# Side-chain chemistry at the interface between a nanobody and a PqqD family protein

A surface that mixes acidic side chains, hydrophobic groups and exposed backbone poses a chemical problem: a binder must displace water from the nonpolar parts while giving partners to the polar groups it covers. The site examined here, on an HPr-rel-A system PqqD family protein from Actinomycetes, was such a surface, and the binder was a nanobody (VHH).

Target sequence: MTLRLHAEVCTADTDYGTVLLDQRTGAFWQLNPTAALAVRRLLDGDTAEQAATAMATAFDVGPDDALTDVLELVDQLRAAGLVSP

Starting nanobody: EVQLVESGGGLVQPGGSLRLSCAASGFSIYKRTMYWVRQAPGKGLEWVSEISSGGGTTKYPQSVRGRFTISRDNAKNTLYLQMNSLRPEDTAVYYCAKENPFIYNPDDPWSRIVRGQGTLVTVSS

Predicted complex (target, then binder):
Amino acid sequence: MTLRLHAEVCTADTDYGTVLLDQRTGAFWQLNPTAALAVRRLLDGDTAEQAATAMATAFDVGPDDALTDVLELVDQLRAAGLVSP
Amino acid sequence: EVQLVESGGGLVQPGGSLRLSCAASGFSIYKRTMYWVRQAPGKGLEWVSEISSGGGTTKYPQSVRGRFTISRDNAKNTLYLQMNSLRPEDTAVYYCAKENPFIYNPDDPWSRIVRGQGTLVTVSS
Repeated sequence: MTLRLHAEVCTADTDYGTVLLDQRTGAFWQLNPTAALAVRRLLDGDTAEQAATAMATAFDVGPDDALTDVLELVDQLRAAGLVSP
Repeated sequence: EVQLVESGGGLVQPGGSLRLSCAASGFSIYKRTMYWVRQAPGKGLEWVSEISSGGGTTKYPQSVRGRFTISRDNAKNTLYLQMNSLRPEDTAVYYCAKENPFIYNPDDPWSRIVRGQGTLVTVSS
């Protein structure tokens, strides 16, 4: 499934990393570096497996752990209302 | 996907004991910091216990220290809370929770966790 940010959510790069700004509420959400990489890849059209491979390579994370992390990240983004259905 | 299902709540008399369980799926509980949080009627969320990834460290607030014990069974992917010497002020909905380290809202510290539906504990005569 293709990941898309909610229309009112935008990304910004800061000195502290990548944030997602929810313009509906004014809230911002800080991404850790592995999450930032995975979100970039998924928004560019990667599958969860492809994003996990990139994460495993960049951060020396085991492949099964990386896929689990990507899937949990997507669940968290959905629970926070930051992505479209 | 991540699911946390609490059970074991009920009515218990003051001084009694109760053991809560939390069946986890969609992740391995040994890889994440796990928590119990509670919400008393009309109150906000309160942290009740924490067990580190790998299980090396447990932490408790003063209000429950010495009475509550968090534990887990990695083979069953299940988290527990043993509650002893229960008091009426322990009446609350108890939630199992896991840390999500990936995103958080700095203005909402509860955004760092995912919790289940909860199980009600009532301590009353």

All structures and changes in binding were computed, and none was measured. Each candidate was made from, and compared with, the parent sequence, meaning the best design up to that point. Residues are numbered sequentially along each chain, without an antibody numbering scheme.

## CDR1 and the acidic helix

K31R produced a large predicted gain in binding. The binder's lysine had rested against target D65 and formed a salt bridge with it. Arginine preserved these interactions and also paired with target D69, probably because its broad guanidinium group could span carboxylates a helical turn apart. In CDR3, Y104 gained a hydrogen bond to target Q30, and P106 came to lie against that glutamine. The mutation was carried forward.

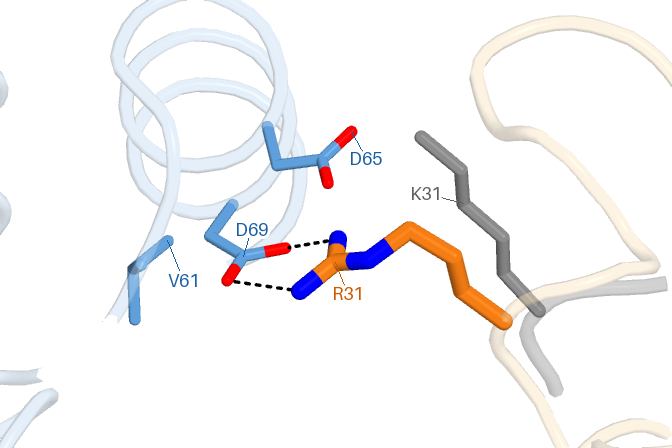
K31R beside target V61, D65 and D69, with the old side chain in gray, the new one in orange and target residues in blue. In every panel, a dashed line is a polar contact in that particular model; a bond that most other predictions lack is treated as absent in the text.

## CDR3 between strand and helix

With Y104L, predicted binding was much weaker. Leucine retained the main-chain hydrogen bond to Q30, on a target strand, but lost the tyrosine's packing and additional hydrogen bond there. A branched aliphatic group may have covered the glutamine less well than a flat ring.

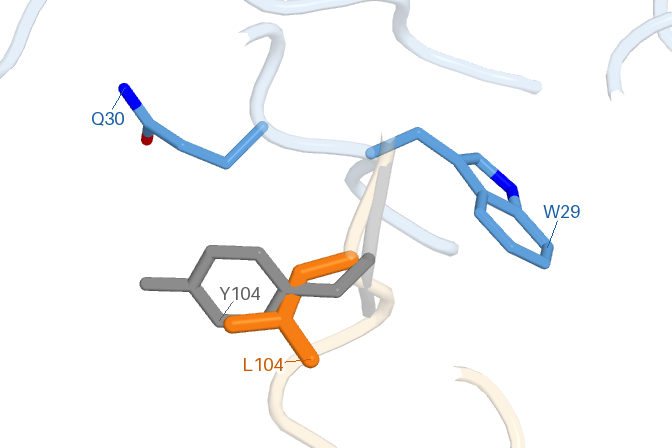
Y104L with target W29 and Q30.

I103F outperformed the parent sequence in silico. Isoleucine had contacted target W29, L31, Q76 and L77, and phenylalanine extended that set to L73, A80 and L82. Fuller occupation of this largely hydrophobic pocket apparently outweighed the loss of the contacts that binder Y104 and P106 had recently gained with target Q30. The parent sequence now carried K31R and I103F.

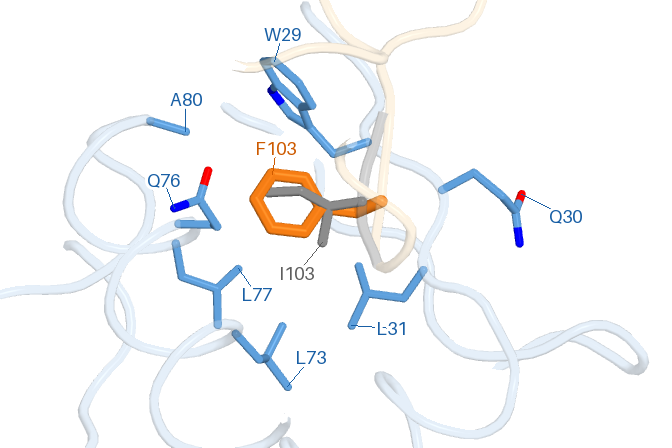
I103F among target W29, Q30, L31, L73, Q76, L77 and A80.

The candidate combining P101D and F102Q ranked far lower. In the parent sequence, both binder residues hydrogen-bonded through their backbones to target N32, while the F102 ring lay against target A35, D69, E72 and L73. The candidate could not be placed reliably, so its contacts were unknown. Loss of proline's rigidity, added negative charge and removal of the ring could each have contributed.

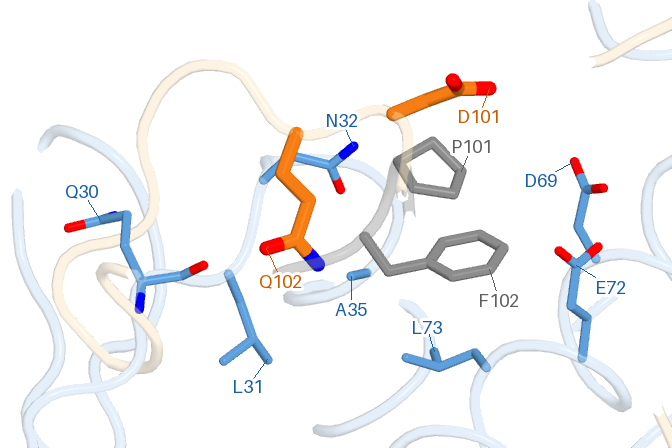
P101D and F102Q laid onto the parent's pose, near target N32, A35, D69, E72 and L73.

Predicted affinity fell sharply when F102Y was paired with N105I. Tyrosine hydrogen-bonded to target D69 and touched T34, but gave up packing against E72 and L73, suggesting that its hydroxyl had drawn the ring aside. Isoleucine at 105 still met target W29. Elsewhere, binder V2 lost its backbone hydrogen bond to target D75, and binder S111 parted from W29. The effects of the two mutations could not be separated.

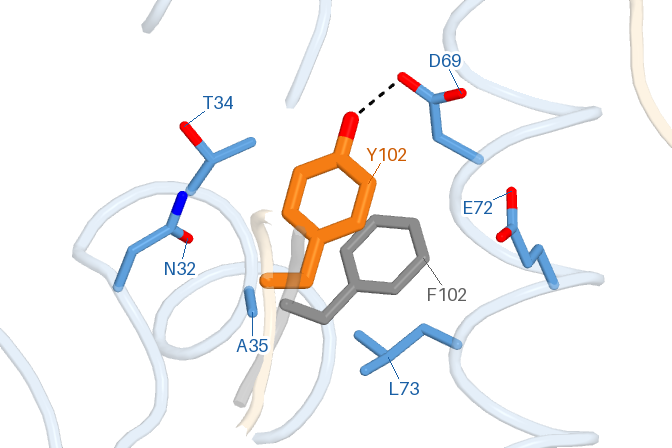
F102Y with target N32, T34, A35, D69, E72 and L73.

Y104F left predicted binding essentially unchanged. Phenylalanine reproduced the tyrosine's main-chain hydrogen bond and packing with target Q30, implying that the hydroxyl added little in this background. The parent sequence kept Y104.

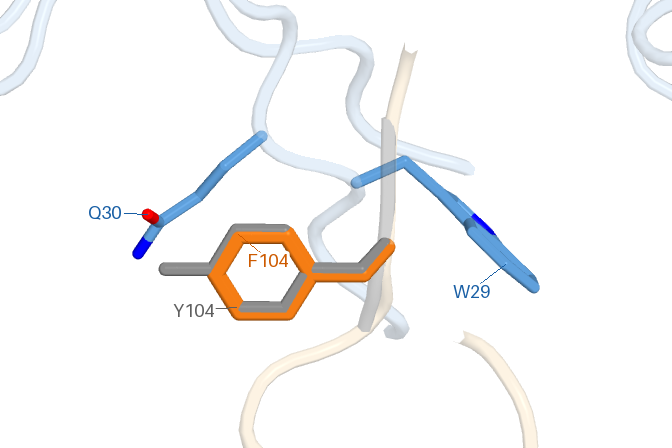
Y104F next to target W29 and Q30.

## Salt bridges and strand contacts

Together, R31Y and Y104T caused a large predicted loss. No dependable binding geometry emerged. The first mutation removed the charge that had paired with target D65 and D69, and the second removed the ring that had covered target Q30. Either or both may have been responsible.

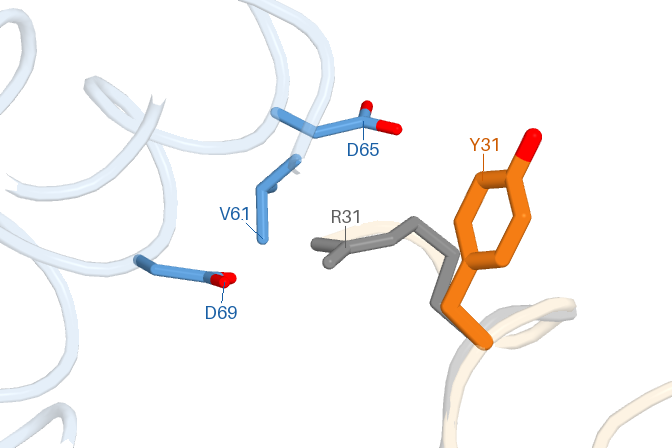
R31Y superimposed on the parent's pose, with target V61, D65 and D69.

A candidate bearing K98N and S111I underperformed by a wide margin in silico. Binder K98 had formed a salt bridge with target E72, and S111 had touched target W29. With the new complex too uncertain to interpret, the lost charge and the extra bulk beside the tryptophan both remained plausible causes.

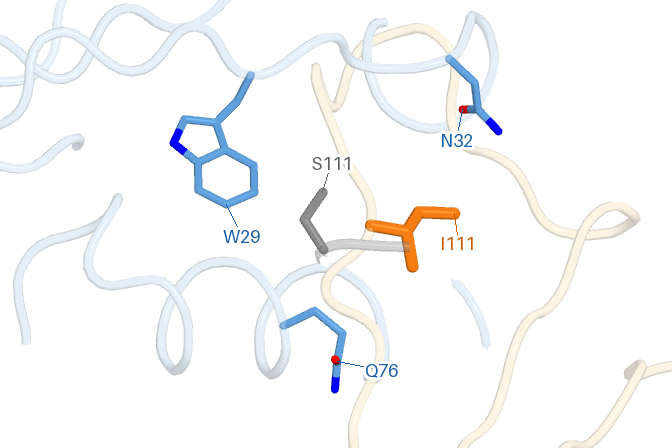
S111I overlaid on the parent's pose, with target W29, N32 and Q76.

N105V weakened predicted binding. Valine contacted target W29 as asparagine had, while target Q76 gained a hydrogen bond from binder N100 and packing from binder F102. These contacts did not explain the decline.

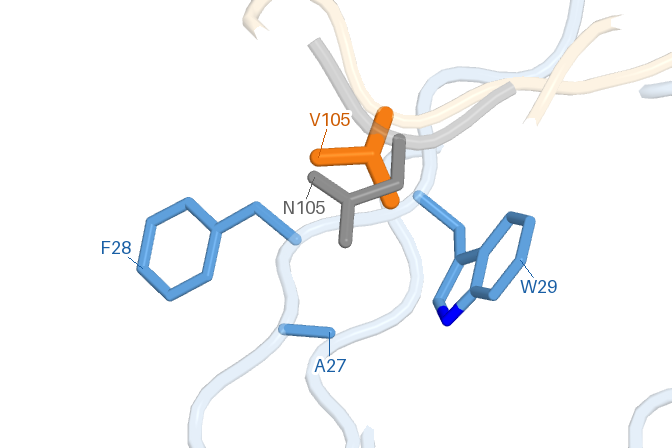
N105V alongside target A27, F28 and W29.

## The aromatic stretch of CDR3

F102N ranked far below the parent sequence, and its position on the target was unresolved. A short, polar amide was probably a poor substitute for a ring that had lain across target A35, D69, E72 and L73.

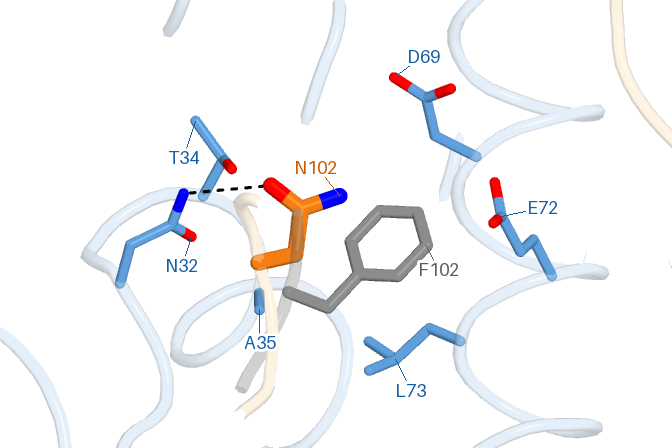
F102N placed on the parent's pose, among target N32, T34, A35, D69, E72 and L73.

Y104K brought a steep fall in predicted affinity. Lysine lost the main-chain hydrogen bond and packing at target Q30 and leaned on W29 instead, and the nanobody shifted. Binder P101 gained a main-chain pairing with target N32, and F102 reached target W29 and L31, but the salt bridges from binder R31 to target D69 and from binder R32 to target E72 were lost. A ring at 104 may therefore have helped to hold the wider interface in register.

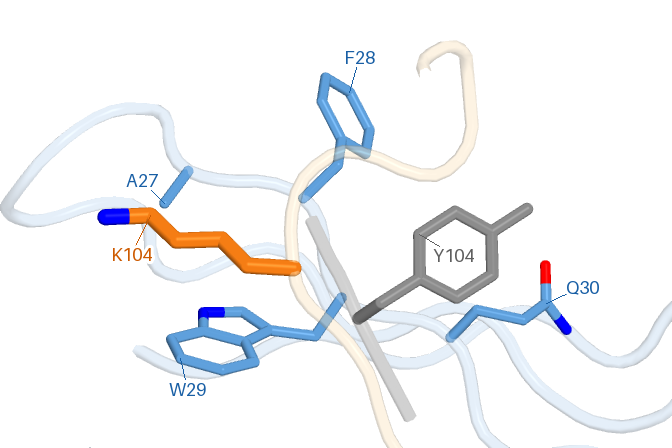
Y104K with target A27, F28, W29 and Q30.

Predicted binding was far weaker after F103Y. Phenylalanine had occupied the pocket that included target W29, L31, L73, L77 and L82, whereas the tyrosine candidate yielded no trustworthy arrangement. The likely cost was burying a hydroxyl among mostly nonpolar groups.

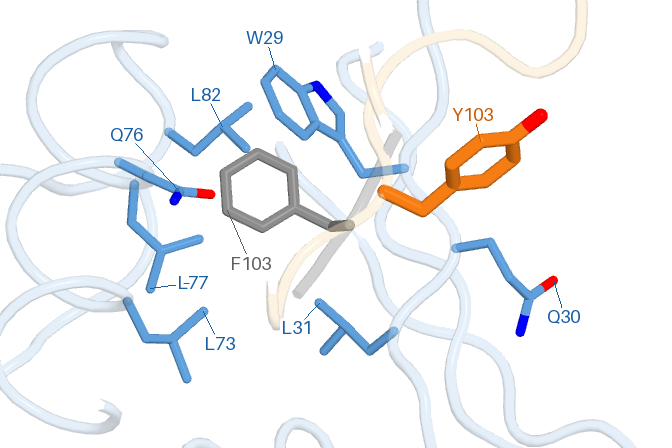
F103Y laid over the parent's pose, with target W29, Q30, L31, L73, Q76, L77 and L82.

F102A gave a large predicted loss. Alanine kept the main-chain bond to target N32 but none of the ring's packing. Although binder N100 gained a hydrogen bond to target Q76, the binder also lost the V2 hydrogen bond to D75, the R32 salt bridge to E72 and the S111 contact with W29. The ring thus appeared to support interactions beyond its own.

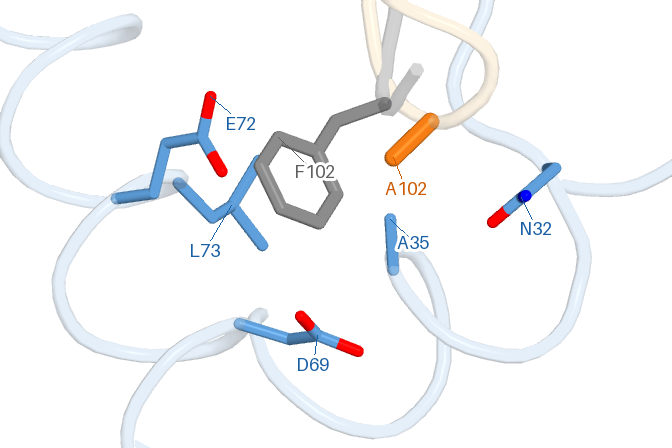
F102A facing target N32, A35, D69, E72 and L73.

When G55S and Y104H were introduced together, predicted affinity rose. Position 55, in CDR2, made no persistent target contact as either glycine or serine. Histidine maintained the main-chain bond and packing with target Q30, consistent with a preference for a flat ring, and binder P106 regained contact with target F28. Neither mutation was tested alone, so neither could be given the credit. Both entered the parent sequence.

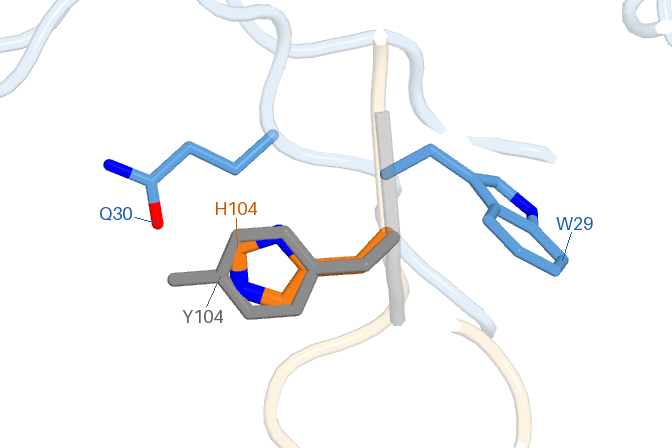
Y104H beside target W29 and Q30.

F102L ranked much lower than this new parent sequence. Leucine held the main-chain bond to target N32 and still touched E72 and L73, but no longer reached A35 or D69. The neighboring binder F103 lost target A80 and L82, and the packing of binder V2 moved from target D75 to E72. Hydrophobicity alone seemed insufficient without the shape of the phenyl ring.

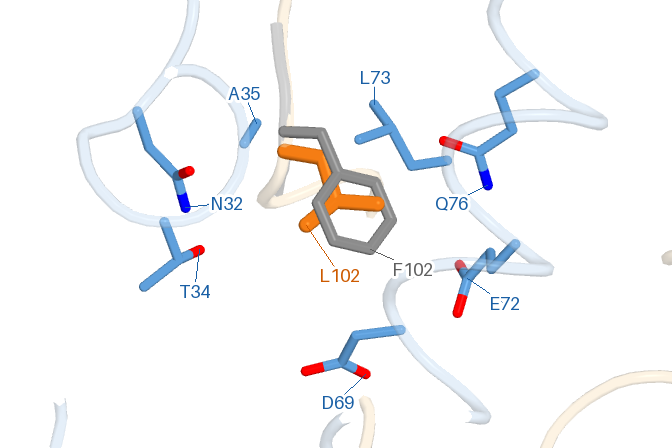
F102L among target N32, T34, A35, D69, E72, L73 and Q76.

## CDR1 opposite target D69 and E72

R32Y greatly weakened predicted binding and was not retained. Arginine had formed salt bridges with target D69 and E72, whereas tyrosine offered a hydrogen bond and packing to E72 alone. Binder V2 also separated from target D75, and binder F102 from target A35. A neutral donor apparently could not replace a positive charge between these carboxylates.

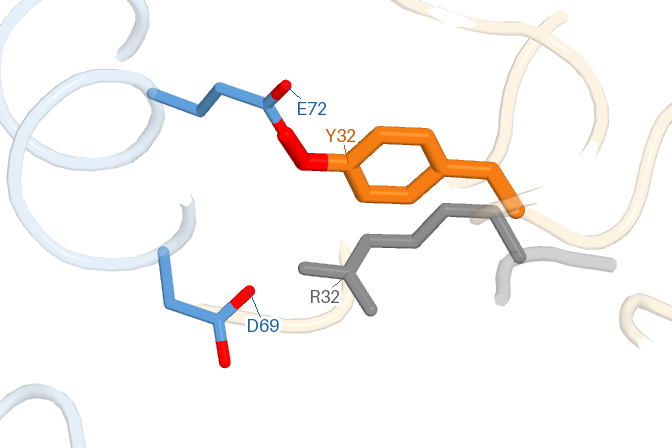
R32Y with target D69 and E72.

## The assembled interface

The best design carried K31R, G55S, I103F and Y104H. It ranked far higher than the starting nanobody, and its interface was predicted with confidence.

Final nanobody: EVQLVESGGGLVQPGGSLRLSCAASGFSIYRRTMYWVRQAPGKGLEWVSEISSGSGTTKYPQSVRGRFTISRDNAKNTLYLQMNSLRPEDTAVYYCAKENPFFHNPDDPWSRIVRGQGTLVTVSS

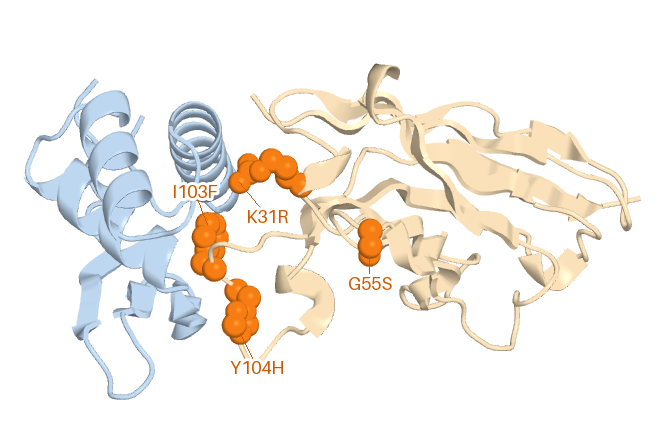
The whole final complex, with the target in pale blue, the binder in pale orange and side chains that differ from the start as orange spheres.

The predictions favored a binder that met the target's acidic helix with positive charge: R31 at D65 and D69, R32 at D69 and E72, and K98 at E72, although K98 was never varied alone. Beside these salt bridges, the CDR3 backbone bonded to target Q30 and N32 and presented a run of aromatic side chains. Phenylalanine was preferred at binder position 102, against target A35, D69, E72 and L73, and at 103, in the hydrophobic pocket. Position 104 favored a flat ring over target Q30, with tyrosine and phenylalanine comparable and histidine present in the best design. Binder N105, P106 and S111 completed the contact with target F28 and W29.

The predictions argued against neutral replacements for the basic residues, smaller or more polar side chains at 102, a hydroxyl on the ring at 103, nonaromatic residues at 104 and β-branched hydrophobic residues at 105.